# Nanobody mutants against an actinomycete winged helix-turn-helix regulator

The nanobody covers a patch built from the end of a helix, the loop that follows it, two β-strands and the loop beyond them. The first loop offers small residues and exposed backbone, the strands carry charged side chains, and the second loop forms a greasy corner. The target is a winged helix-turn-helix transcriptional regulator from Actinomycetes, possibly a single domain of it. Structures here are models, and every "better" or "worse" comes from predicted interface scores, not from measured affinity. Whether any of these nanobodies really binds is unknown.

Target sequence: MDAQALSARLAAIASPQRMRILSMLAGEALHVSELARRVQMSRALLYMHLQRLEEAGYVTGRLELSNDGKALKYFEIVPFDLTIDLATIVAAVRRSEDQQHSEEVQRSEESG

Starting nanobody: EVQLVESGGGLVQAGGSLRLSCVASGISIDDKHLAWYRQPPGNERDWVATIGTFSTFYADSVKGRFTVSRDNAKNTLYLQMNSLEPEDTATYYCWDPSDKIWGQGTLVTVSS

Here is the predicted structure of the unmutated complex.
Amino acid sequence: MDAQALSARLAAIASPQRMRILSMLAGEALHVSELARRVQMSRALLYMHLQRLEEAGYVTGRLELSNDGKALKYFEIVPFDLTIDLATIVAAVRRSEDQQHSEEVQRSEESG
Amino acid sequence: EVQLVESGGGLVQAGGSLRLSCVASGISIDDKHLAWYRQPPGNERDWVATIGTFSTFYADSVKGRFTVSRDNAKNTLYLQMNSLEPEDTATYYCWDPSDKIWGQGTLVTVSS
């Protein structure tokens, strides 16, 4: 994971509200109405947080039919184990530098 | 009292198969996120697989060889392990993150 990707992953969970959403999803998928009730958010605000979490790869959404035929939106946690220390940051920066070098080489070949 | 009890471990030749079971009591496993971990001798506990409400997830080292499943009627989580290699030798544990409960473990030994 390069530095840009790591920064995006960290930014998505740099919110006590989003950490709480993840905690509620740790044991089972929940439909949006139940999740909103548990975290005490409006559905609109909850969807904004879930979109940020989904874009960063922490949750996935799906539609399921209820017993009465209504489509219910569920969200499910994607398992993760993220360790942040100085060595992790140094490695991420090195990967970004290696990618930048490769792109510069490719751009030079195209120009030539 | 909430308990998870693993079974099905044993000695098996490389290339062989085993199915592990994790029987839950005191809780229902319906729709719960449940995971398998393993601890190789002298090493830390590593994540193996997770069954979520809708999806399954696998560590890269076991993807395509291991399958996690559940039988809600028997309140049992399974891990089907195929194409076993000596590096799969470990004590296997089931884990319930919402109740924070580990099983006692079942030993799998894969001989060459």
């Amino acid at each position: 994971m390069d530095a840009q990707a790591l920064s995006a992953r960290l930014a998505a969970i740099a919110s006590p509200q989003r950490m709480r959403i993840l905690s509620m999803l740790a044991g089972e998928a929940l439909h949006v109405s139940e999740l909103a009730r548990r975290v005490q958010m409006s559905r609109a605000l909850l969807y904004m947080h879930l979109q940020r979490l989904e874009e960063a790869g922490y949750v996935t959404g799906r539609l399921e039919l209820s017993n009465d035929g209504k489509a219910l939106k569920y969200f499910e946690i994607v398992p993760f184990d993220l360790t942040i220390d100085l060595a992790t940051i140094v490695a991420a920066v090195r990967r970004s530098e290696d990618q930048q070098h490769s792109e510069e080489v490719q751009r030079s070949e195209e120009s030539g | 009292e909430v308990q998870l009890v693993e079974s099905g471990g044993g000695l098996v030749q490389a290339g062989g198969s085993l199915r592990l079971s994790c029987v839950a009591s005191g809780i229902s496993i319906d729709d719960k996120h449940l995971a398998w971990y393993r601890q190789p001798p002298g090493n830390e506990r590593d994540w193996v697989a997770t069954i979520g409400t809708f999806s399954t997830f696998y560590a890269d080292s076991v993807k395509g060889r291991f399958t996690v499943s559940r039988d809600n009627a028997k309140n049992t989580l399974y891990l089907q392990m195929n194409s076993l290699e000596p590096e799969d030798t470990a004590t296997y544990y089931c884990w319930d993150p919402s109740d924070k409960i580990w099983g006692q473990g079942t030993l799998v030994t894969v001989s060459s």

Numbering runs sequentially along each chain, not by an antibody scheme. In the starting model, F54 in CDR2 made the broadest contact, lying against target A29, R62, E64, Y74 and E76. Beside it, T53 hydrogen-bonded to the backbone of target A29. F57, T50 and framework W47 rested on target P79, with F57 also reaching V78. H33 in CDR1 sat among target A26, G27, E28, E76 and I77. CDR3 made only light contact.

## 1. S55L and P97K

S55, in CDR2, hydrogen-bonded to target R62 and E76. P97, in CDR3, grazed target A26. The mutations put a greasy side chain at 55 and a positive charge at 97.

In silico, S55L with P97K was expected to lower affinity for the target by a wide margin, so the starting design remained the current lead. The model gave no dependable pose, so no new contacts could be read. Leucine cannot form serine's side-chain hydrogen bonds, which probably hurt, though P97K may have contributed.

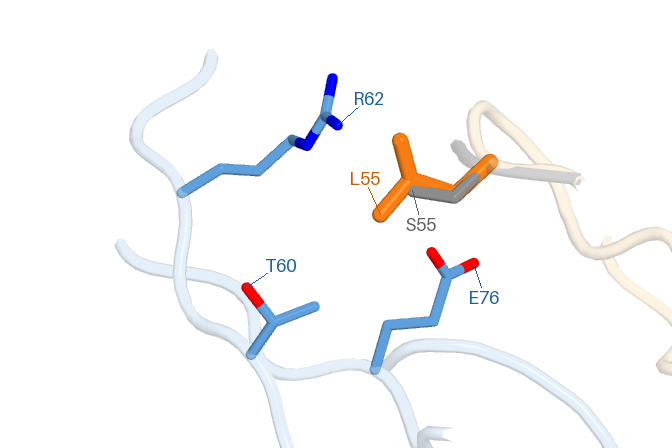
S55L near target T60, R62 and E76, laid onto the earlier design's pose, with the old side chain gray, the new one orange and target residues blue. Only one of the repeated predictions is pictured each time, with dashes for its possible hydrogen bonds; the text counts only contacts that most of the models share.

## 2. K32G and P97F

K32, in CDR1, brushed target G27, and P97 again grazed A26. One mutation removed a long charged side chain; the other added a large aromatic ring.

What happened to predicted binding with K32G and P97F was that it went down, and a long way. The current lead was unchanged. The interface could not be placed with confidence. Neither old residue had held much, so the contacts do not explain the size of the drop.

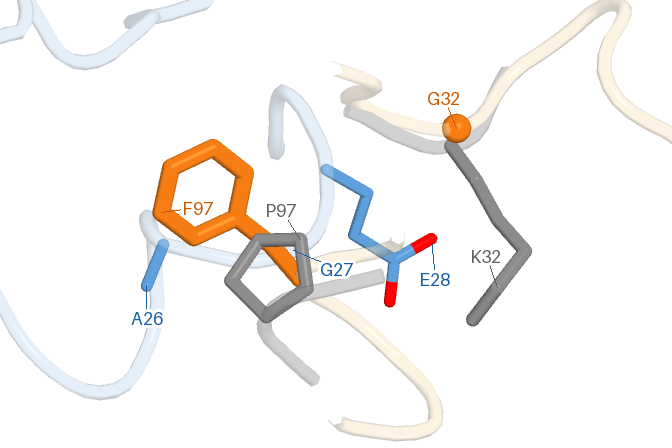
K32G and P97F near target A26, G27 and E28.

## 3. T50I and F57A

Both positions are in CDR2. T50 packed on target P79, and F57 covered V78 and P79. T50I added greasy bulk, while F57A cut a ring down to a methyl group.

Checked in silico, T50I with F57A looked like a large binder downgrade, and the current lead stood. No trustworthy arrangement emerged to show new contacts. Alanine is probably too small to cover V78 and P79 as phenylalanine did, but T50I could also have done harm.

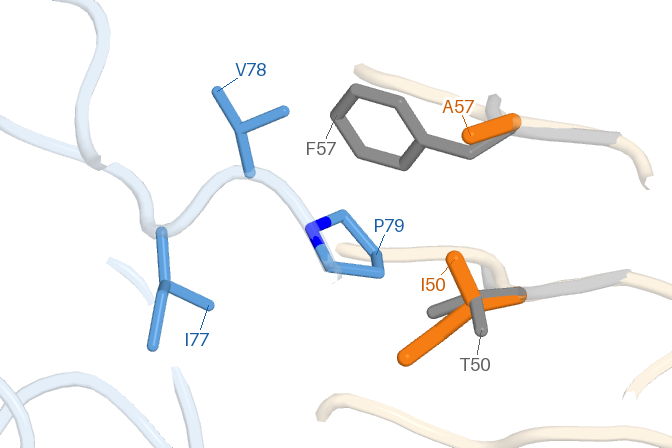
T50I and F57A near target I77, V78 and P79, laid onto the earlier design's pose.

## 4. F54Y and F57G

F54 packed on target A29, R62, E64, Y74 and E76, and its backbone hydrogen-bonded to E76. F57 lay on V78 and P79. F54Y added a hydroxyl to the ring; F57G removed a side chain entirely.

Relative to the current lead, F54Y with F57G made the nanobody a much poorer predicted binder of the target. Neither mutation was kept. The modelled pose was too uncertain to interpret. Losing the ring at 57 probably mattered, while the share of F54Y stayed unknown.

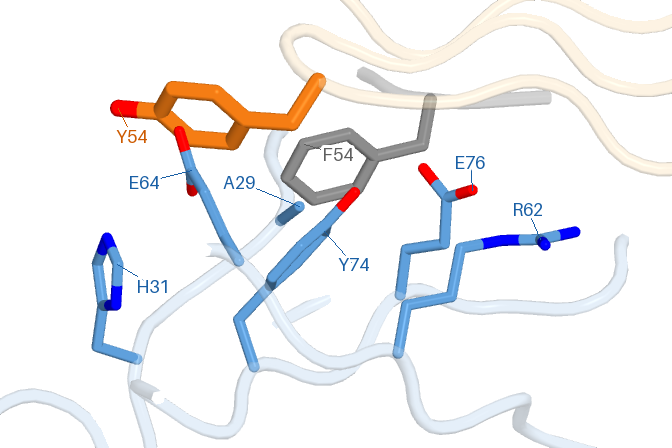
F54Y near target A29, H31, R62, E64, Y74 and E76.

## 5. F57Y and D99N

F57 still packed on target V78 and P79. D99, in CDR3, had no steady contact with the target. Here the ring at 57 gained a hydroxyl, and the acid at 99 became a neutral amide.

Logged F57Y with D99N. Predicted affinity for the target: improved. Both mutations were carried into the current lead. Y57 kept V78 and P79 and added packing and a hydrogen bond to E76. H33 exchanged its hydrogen bond to E76 for bonds to the backbones of A26 and A29, P97 settled against A26, and S55 lost its side-chain bond to E76. The new hydroxyl beside an acidic residue was the likely gain; N99 still touched nothing steadily, so its part is unclear.

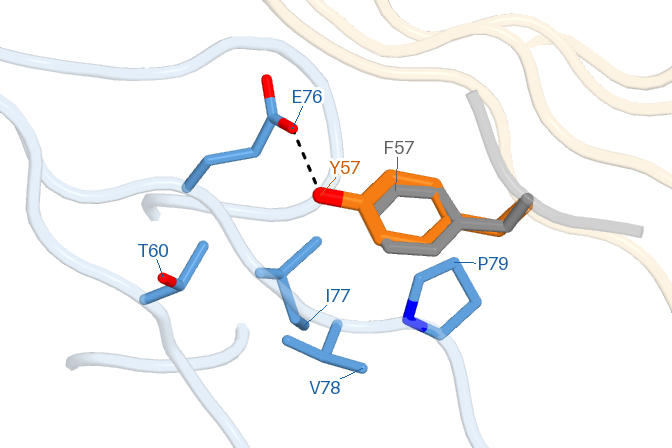
F57Y near target T60, E76, I77, V78 and P79.

## 6. T50S and Y57M

T50 packed on target P79. Y57 packed on E76, V78 and P79 and hydrogen-bonded to E76. T50S trimmed a methyl group, and Y57M replaced the ring with a flexible greasy chain.

In silico, T50S with Y57M was expected to lower affinity for the target severely, and the current lead held. The model could not settle the complex. Methionine has neither the ring nor the hydroxyl of tyrosine, a probable cause, although T50S changed at the same time.

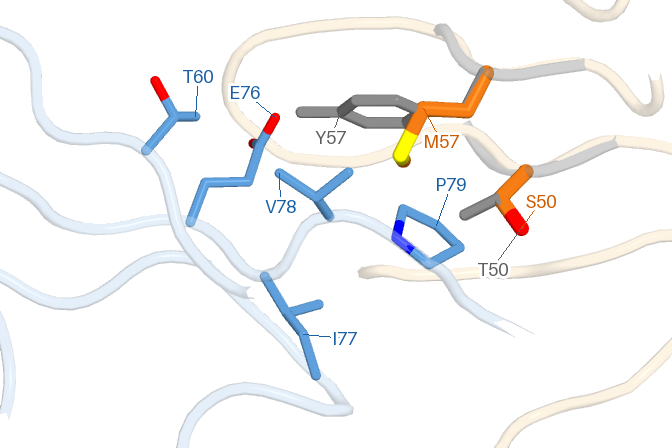
T50S and Y57M near target T60, E76, I77, V78 and P79, laid onto the earlier design's pose.

## 7. Y57F and S98Y

Y57 held target E76, V78 and P79 as before. S98, in CDR3, brushed G27. Y57F removed the hydroxyl, and S98Y exchanged a small side chain for a large aromatic one.

What happened to predicted binding with Y57F and S98Y was that it went down, plainly but not drastically. The current lead was kept. F57 still covered V78 and P79 but lost E76, while Y98 packed on G27. H33 and S55 regained hydrogen bonds to E76, yet W47 left P79 and P97 left A26. The missing hydroxyl probably cost something; the effect of S98Y cannot be separated.

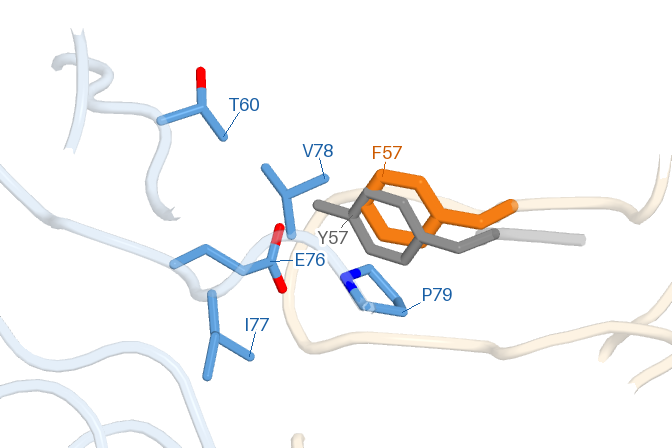
Y57F near target T60, E76, I77, V78 and P79.

## 8. H33K and T50Y

H33 hydrogen-bonded to the backbones of target A26 and A29, shared a backbone-to-backbone bond with G27, and packed on A26, G27, E28 and E76. T50 lay on P79. H33K brought a long charged chain, and T50Y a bulky ring.

Checked in silico, H33K with T50Y looked like a severe binder downgrade, leaving the current lead in place. No reliable pose was available. Lysine lacks histidine's aromatic ring, which may have mattered, but the bulk of T50Y could equally have interfered.

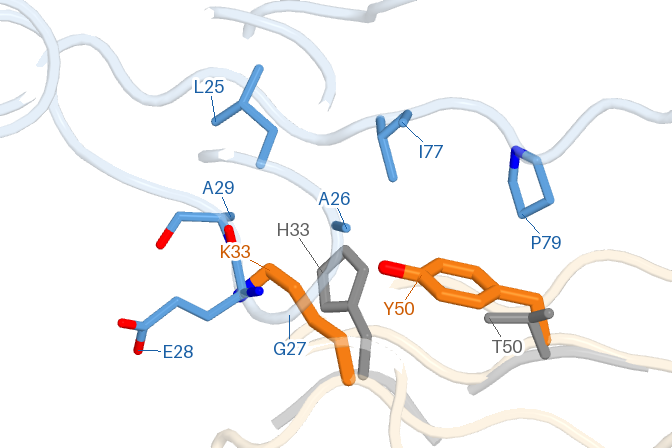
H33K and T50Y near target L25, A26, G27, E28, A29, I77 and P79, laid onto the earlier design's pose.

## 9. G52A and P97G

G52, in CDR2, just reached target E76. P97 packed on A26. G52A added a methyl group, and P97G removed a rigid ring.

Relative to the current lead, G52A with P97G made the nanobody a better predicted binder of the target. Both joined F57Y and D99N in the lead. A52 now packed on E76, while G97 only skimmed A26 and G27. H33 gained a hydrogen bond to the backbone of L25 but no longer packed on E76. The backbone of W47 bonded to D81, and S55 bonded to E76 through its side chain instead of its backbone. The added methyl contact may have helped, but the two mutations were not separated.

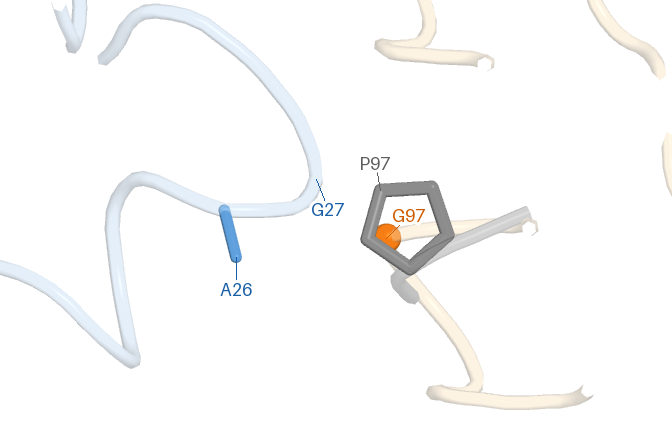
P97G near target A26 and G27.

## 10. T50A and S98Y

T50 packed on target P79, and S98 now hydrogen-bonded to the backbone of G27. T50A left only a methyl group; S98Y introduced a large ring.

Logged T50A with S98Y. Predicted affinity for the target: worsened, by a plain margin, so neither was carried forward. A50 stayed on P79. Y98 packed on G27 and E28 without the old hydrogen bond, and H33 lost its bonds to the backbones of L25 and A26 and its packing on E28. The bulk of tyrosine may have disturbed this area.

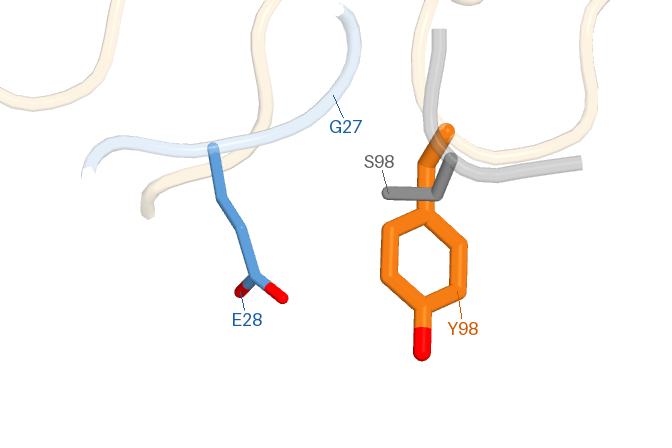
S98Y near target G27 and E28.

## 11. T50S and F54N

T50 again lay on target P79. F54 still spanned A29, R62, E64, Y74 and E76, with its backbone bonded to E76. T50S was a small trim, F54N a swap of an aromatic ring for a short polar side chain.

In silico, T50S with F54N was expected to lower affinity for the target greatly. The current lead did not change. The complex could not be modelled with confidence. Asparagine probably cannot fill the space of the phenylalanine ring, though T50S came with it.

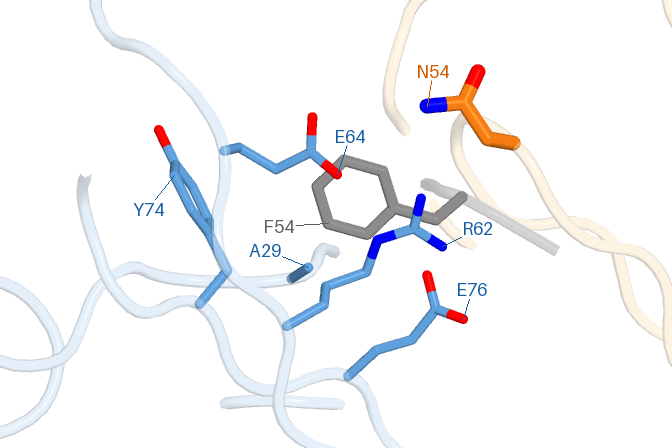
F54N near target A29, R62, E64, Y74 and E76, laid onto the earlier design's pose.

## 12. D31S and F54S

D31, in CDR1, skimmed target G27 and E28. F54 kept its broad contact across A29 and the strands. D31S removed a negative charge, and F54S replaced the ring with a small polar group.

What happened to predicted binding with D31S and F54S was that it collapsed, and the current lead stayed. Again, there was no pose worth reading. Serine's small size at 54 was the probable problem, with the effect of D31S hidden behind it.

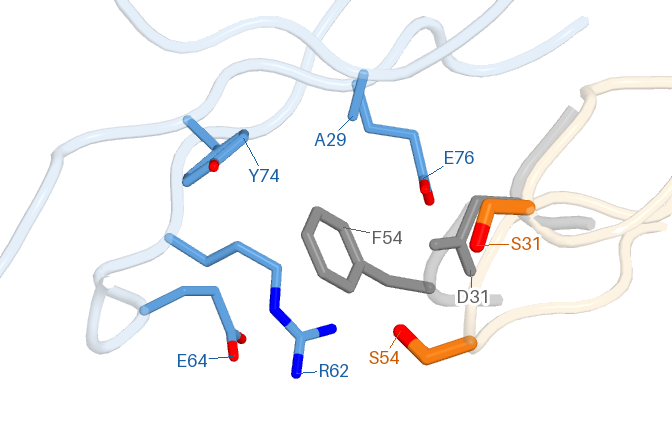
D31S and F54S near target A29, R62, E64, Y74 and E76, laid onto the earlier design's pose.

## 13. H33T and F54H

H33 hydrogen-bonded to the backbones of target L25, A26 and A29, and packed on A26, G27 and E28. F54 covered its usual five residues. H33T put in a smaller side chain; F54H kept a ring but made it more polar.

Checked in silico, H33T with F54H looked like a heavy binder downgrade. The current lead was retained. The prediction gave no firm placement. Threonine is probably too small to replace histidine's contacts, but F54H may have shared the blame.

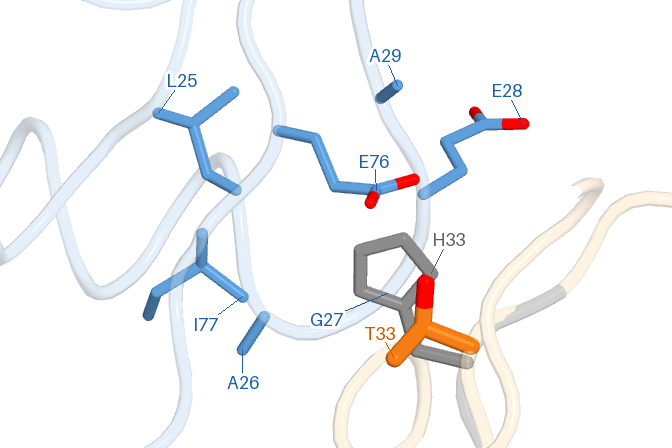
H33T near target L25, A26, G27, E28, A29, E76 and I77, laid onto the earlier design's pose.

## 14. Y57F and G97P

Y57 packed on target V78 and P79 and hydrogen-bonded to E76. G97 skimmed A26 and G27. Y57F removed the hydroxyl, and G97P restored a rigid residue in CDR3.

Relative to the current lead, Y57F with G97P made the nanobody a plainly poorer predicted binder of the target, and neither was adopted. F57 kept V78 and P79 but not E76, and P97 grazed only A26. H33 lost L25, and W47 lost its backbone bond to D81. S55 gained a backbone bond to E76, and D46 moved away from the like charge of D81. The lost hydroxyl was again a plausible cause, not an isolated one.

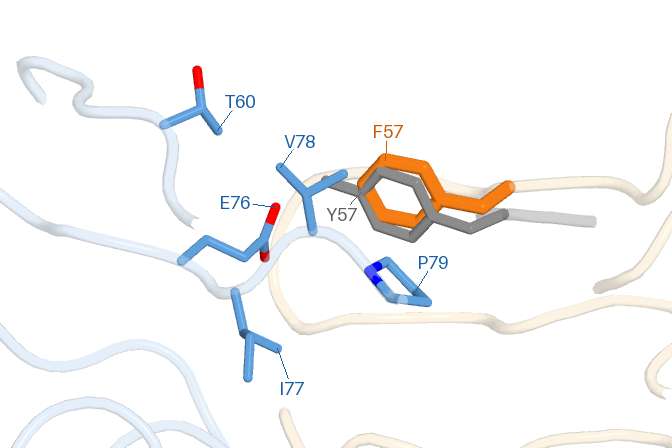
Y57F near target T60, E76, I77, V78 and P79.

## 15. H33Y and F54N

H33 held the backbones of target L25, A26 and A29, and F54 its broad strand contact. H33Y offered a larger ring, F54N a short polar side chain.

Logged H33Y with F54N. Predicted affinity for the target: much worsened, with the current lead untouched. No usable pose resulted. The loss of the ring at 54 probably weighed heavily, which leaves H33Y hard to judge.

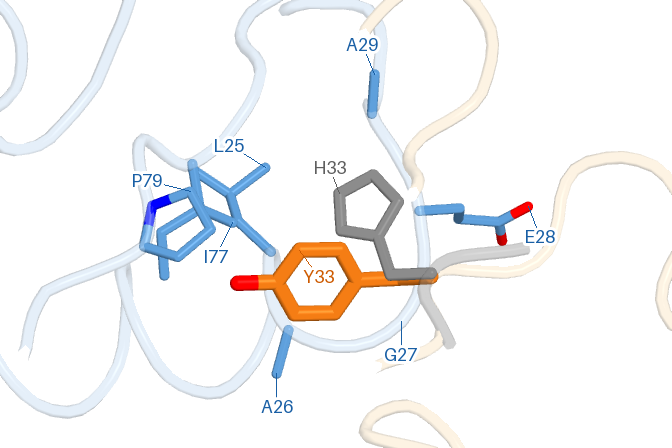
H33Y near target L25, A26, G27, E28, A29, I77 and P79, laid onto the earlier design's pose.

## 16. D31G and T50S

D31 skimmed target G27 and E28, and T50 packed on P79. D31G removed a negative charge and its side chain, while T50S trimmed a methyl group.

In silico, D31G with T50S was expected to raise affinity for the target, and both entered the current lead. G31 still skimmed G27 and E28, and S50 still lay on P79. K32 now packed on E28 and H33 on I77, though H33 lost its bonds to the backbones of L25 and A29 and its packing on E28. Removing an acid near acidic E28 probably helped.

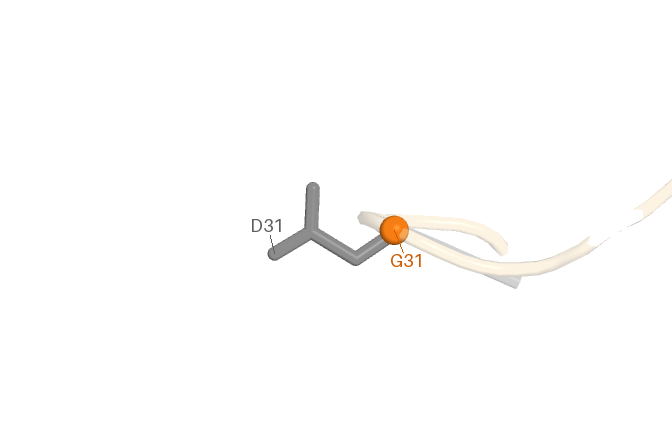
D31G in CDR1, with no target residue close enough to be drawn.

## 17. S55L and Y57L

S55 hydrogen-bonded to target E76. Y57 did the same and packed on E76, V78 and P79. Both became leucine, greasy and without a hydroxyl.

What happened to predicted binding with S55L and Y57L was that it fell sharply. The current lead survived intact. The model offered no confident arrangement. Leucine cannot make either side-chain hydrogen bond to E76, a likely reason for the loss.

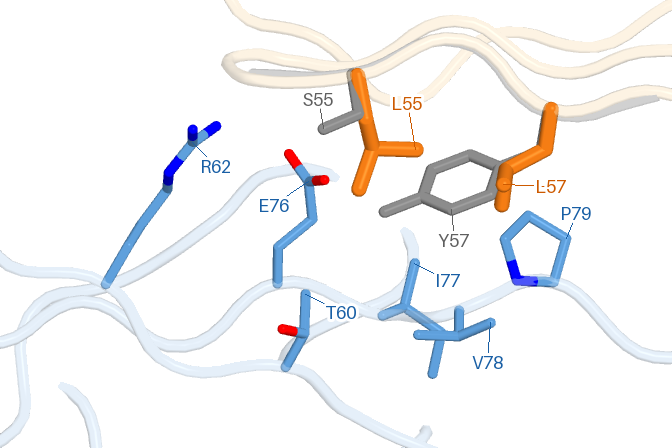
S55L and Y57L near target T60, R62, E76, I77, V78 and P79, laid onto the earlier design's pose.

## 18. G31N and G97P

G31 skimmed target G27 and E28, and G97 skimmed A26 and G27. G31N added a polar side chain, and G97P a rigid one.

Checked in silico, G31N with G97P looked like a large binder downgrade, and neither was kept. N31 and P97 still made only light contact. H33 regained L25, A29 and E28, and D46 moved away from D81, but K32 lost its packing and salt bridge with E28. That lost charge pairing probably hurt, though the contacts do not fully explain so large a drop.

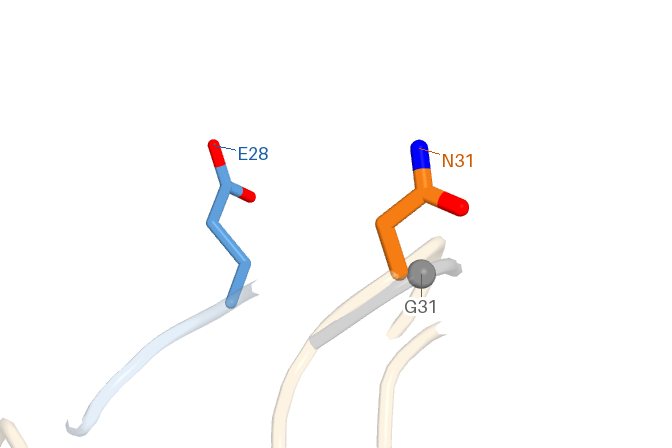
G31N near target E28.

## The final design

The best design overall was the D31G and T50S mutant, which also carried G52A, F57Y, P97G and D99N. It was predicted to be far better than the starting nanobody, with moderate confidence in its interface.

Final nanobody: EVQLVESGGGLVQAGGSLRLSCVASGISIDGKHLAWYRQPPGNERDWVASIATFSTYYADSVKGRFTVSRDNAKNTLYLQMNSLEPEDTATYYCWDGSNKIWGQGTLVTVSS

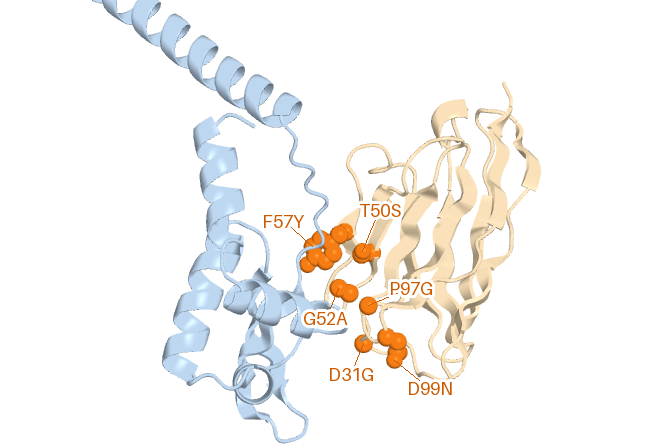
The whole final complex, with the target pale blue, the binder pale orange and the side chains that differ from the start shown as orange spheres.

## What this target wants from a binder

The predictions favor a CDR2 that carries most of the interface. Position 54 wants phenylalanine against target A29, R62, E64, Y74 and E76: tyrosine, asparagine, serine and histidine all came with large predicted losses, though never alone. Position 57 wants tyrosine, with a ring for V78 and P79 and a hydroxyl for E76. Phenylalanine there looked weaker, and alanine, glycine, methionine and leucine accompanied much larger drops. Position 55 should stay small and polar; leucine went badly twice. At 50, serine fits on P79, and alanine at 52 adds contact with E76.

In CDR1, histidine at 33 serves the exposed backbone around A26 and G27, and lysine, threonine and tyrosine all sat in failing mutants. Lysine at 32 can pair with E28, so an acid at 31 is best avoided, with glycine the favored choice. In CDR3, small residues are favored: glycine at 97 and serine at 98, where tyrosine twice came with a loss. Binder D46 still sits near the like charge of target D81, an unresolved weakness. Because mutations came in pairs, these single-position lessons remain inferences.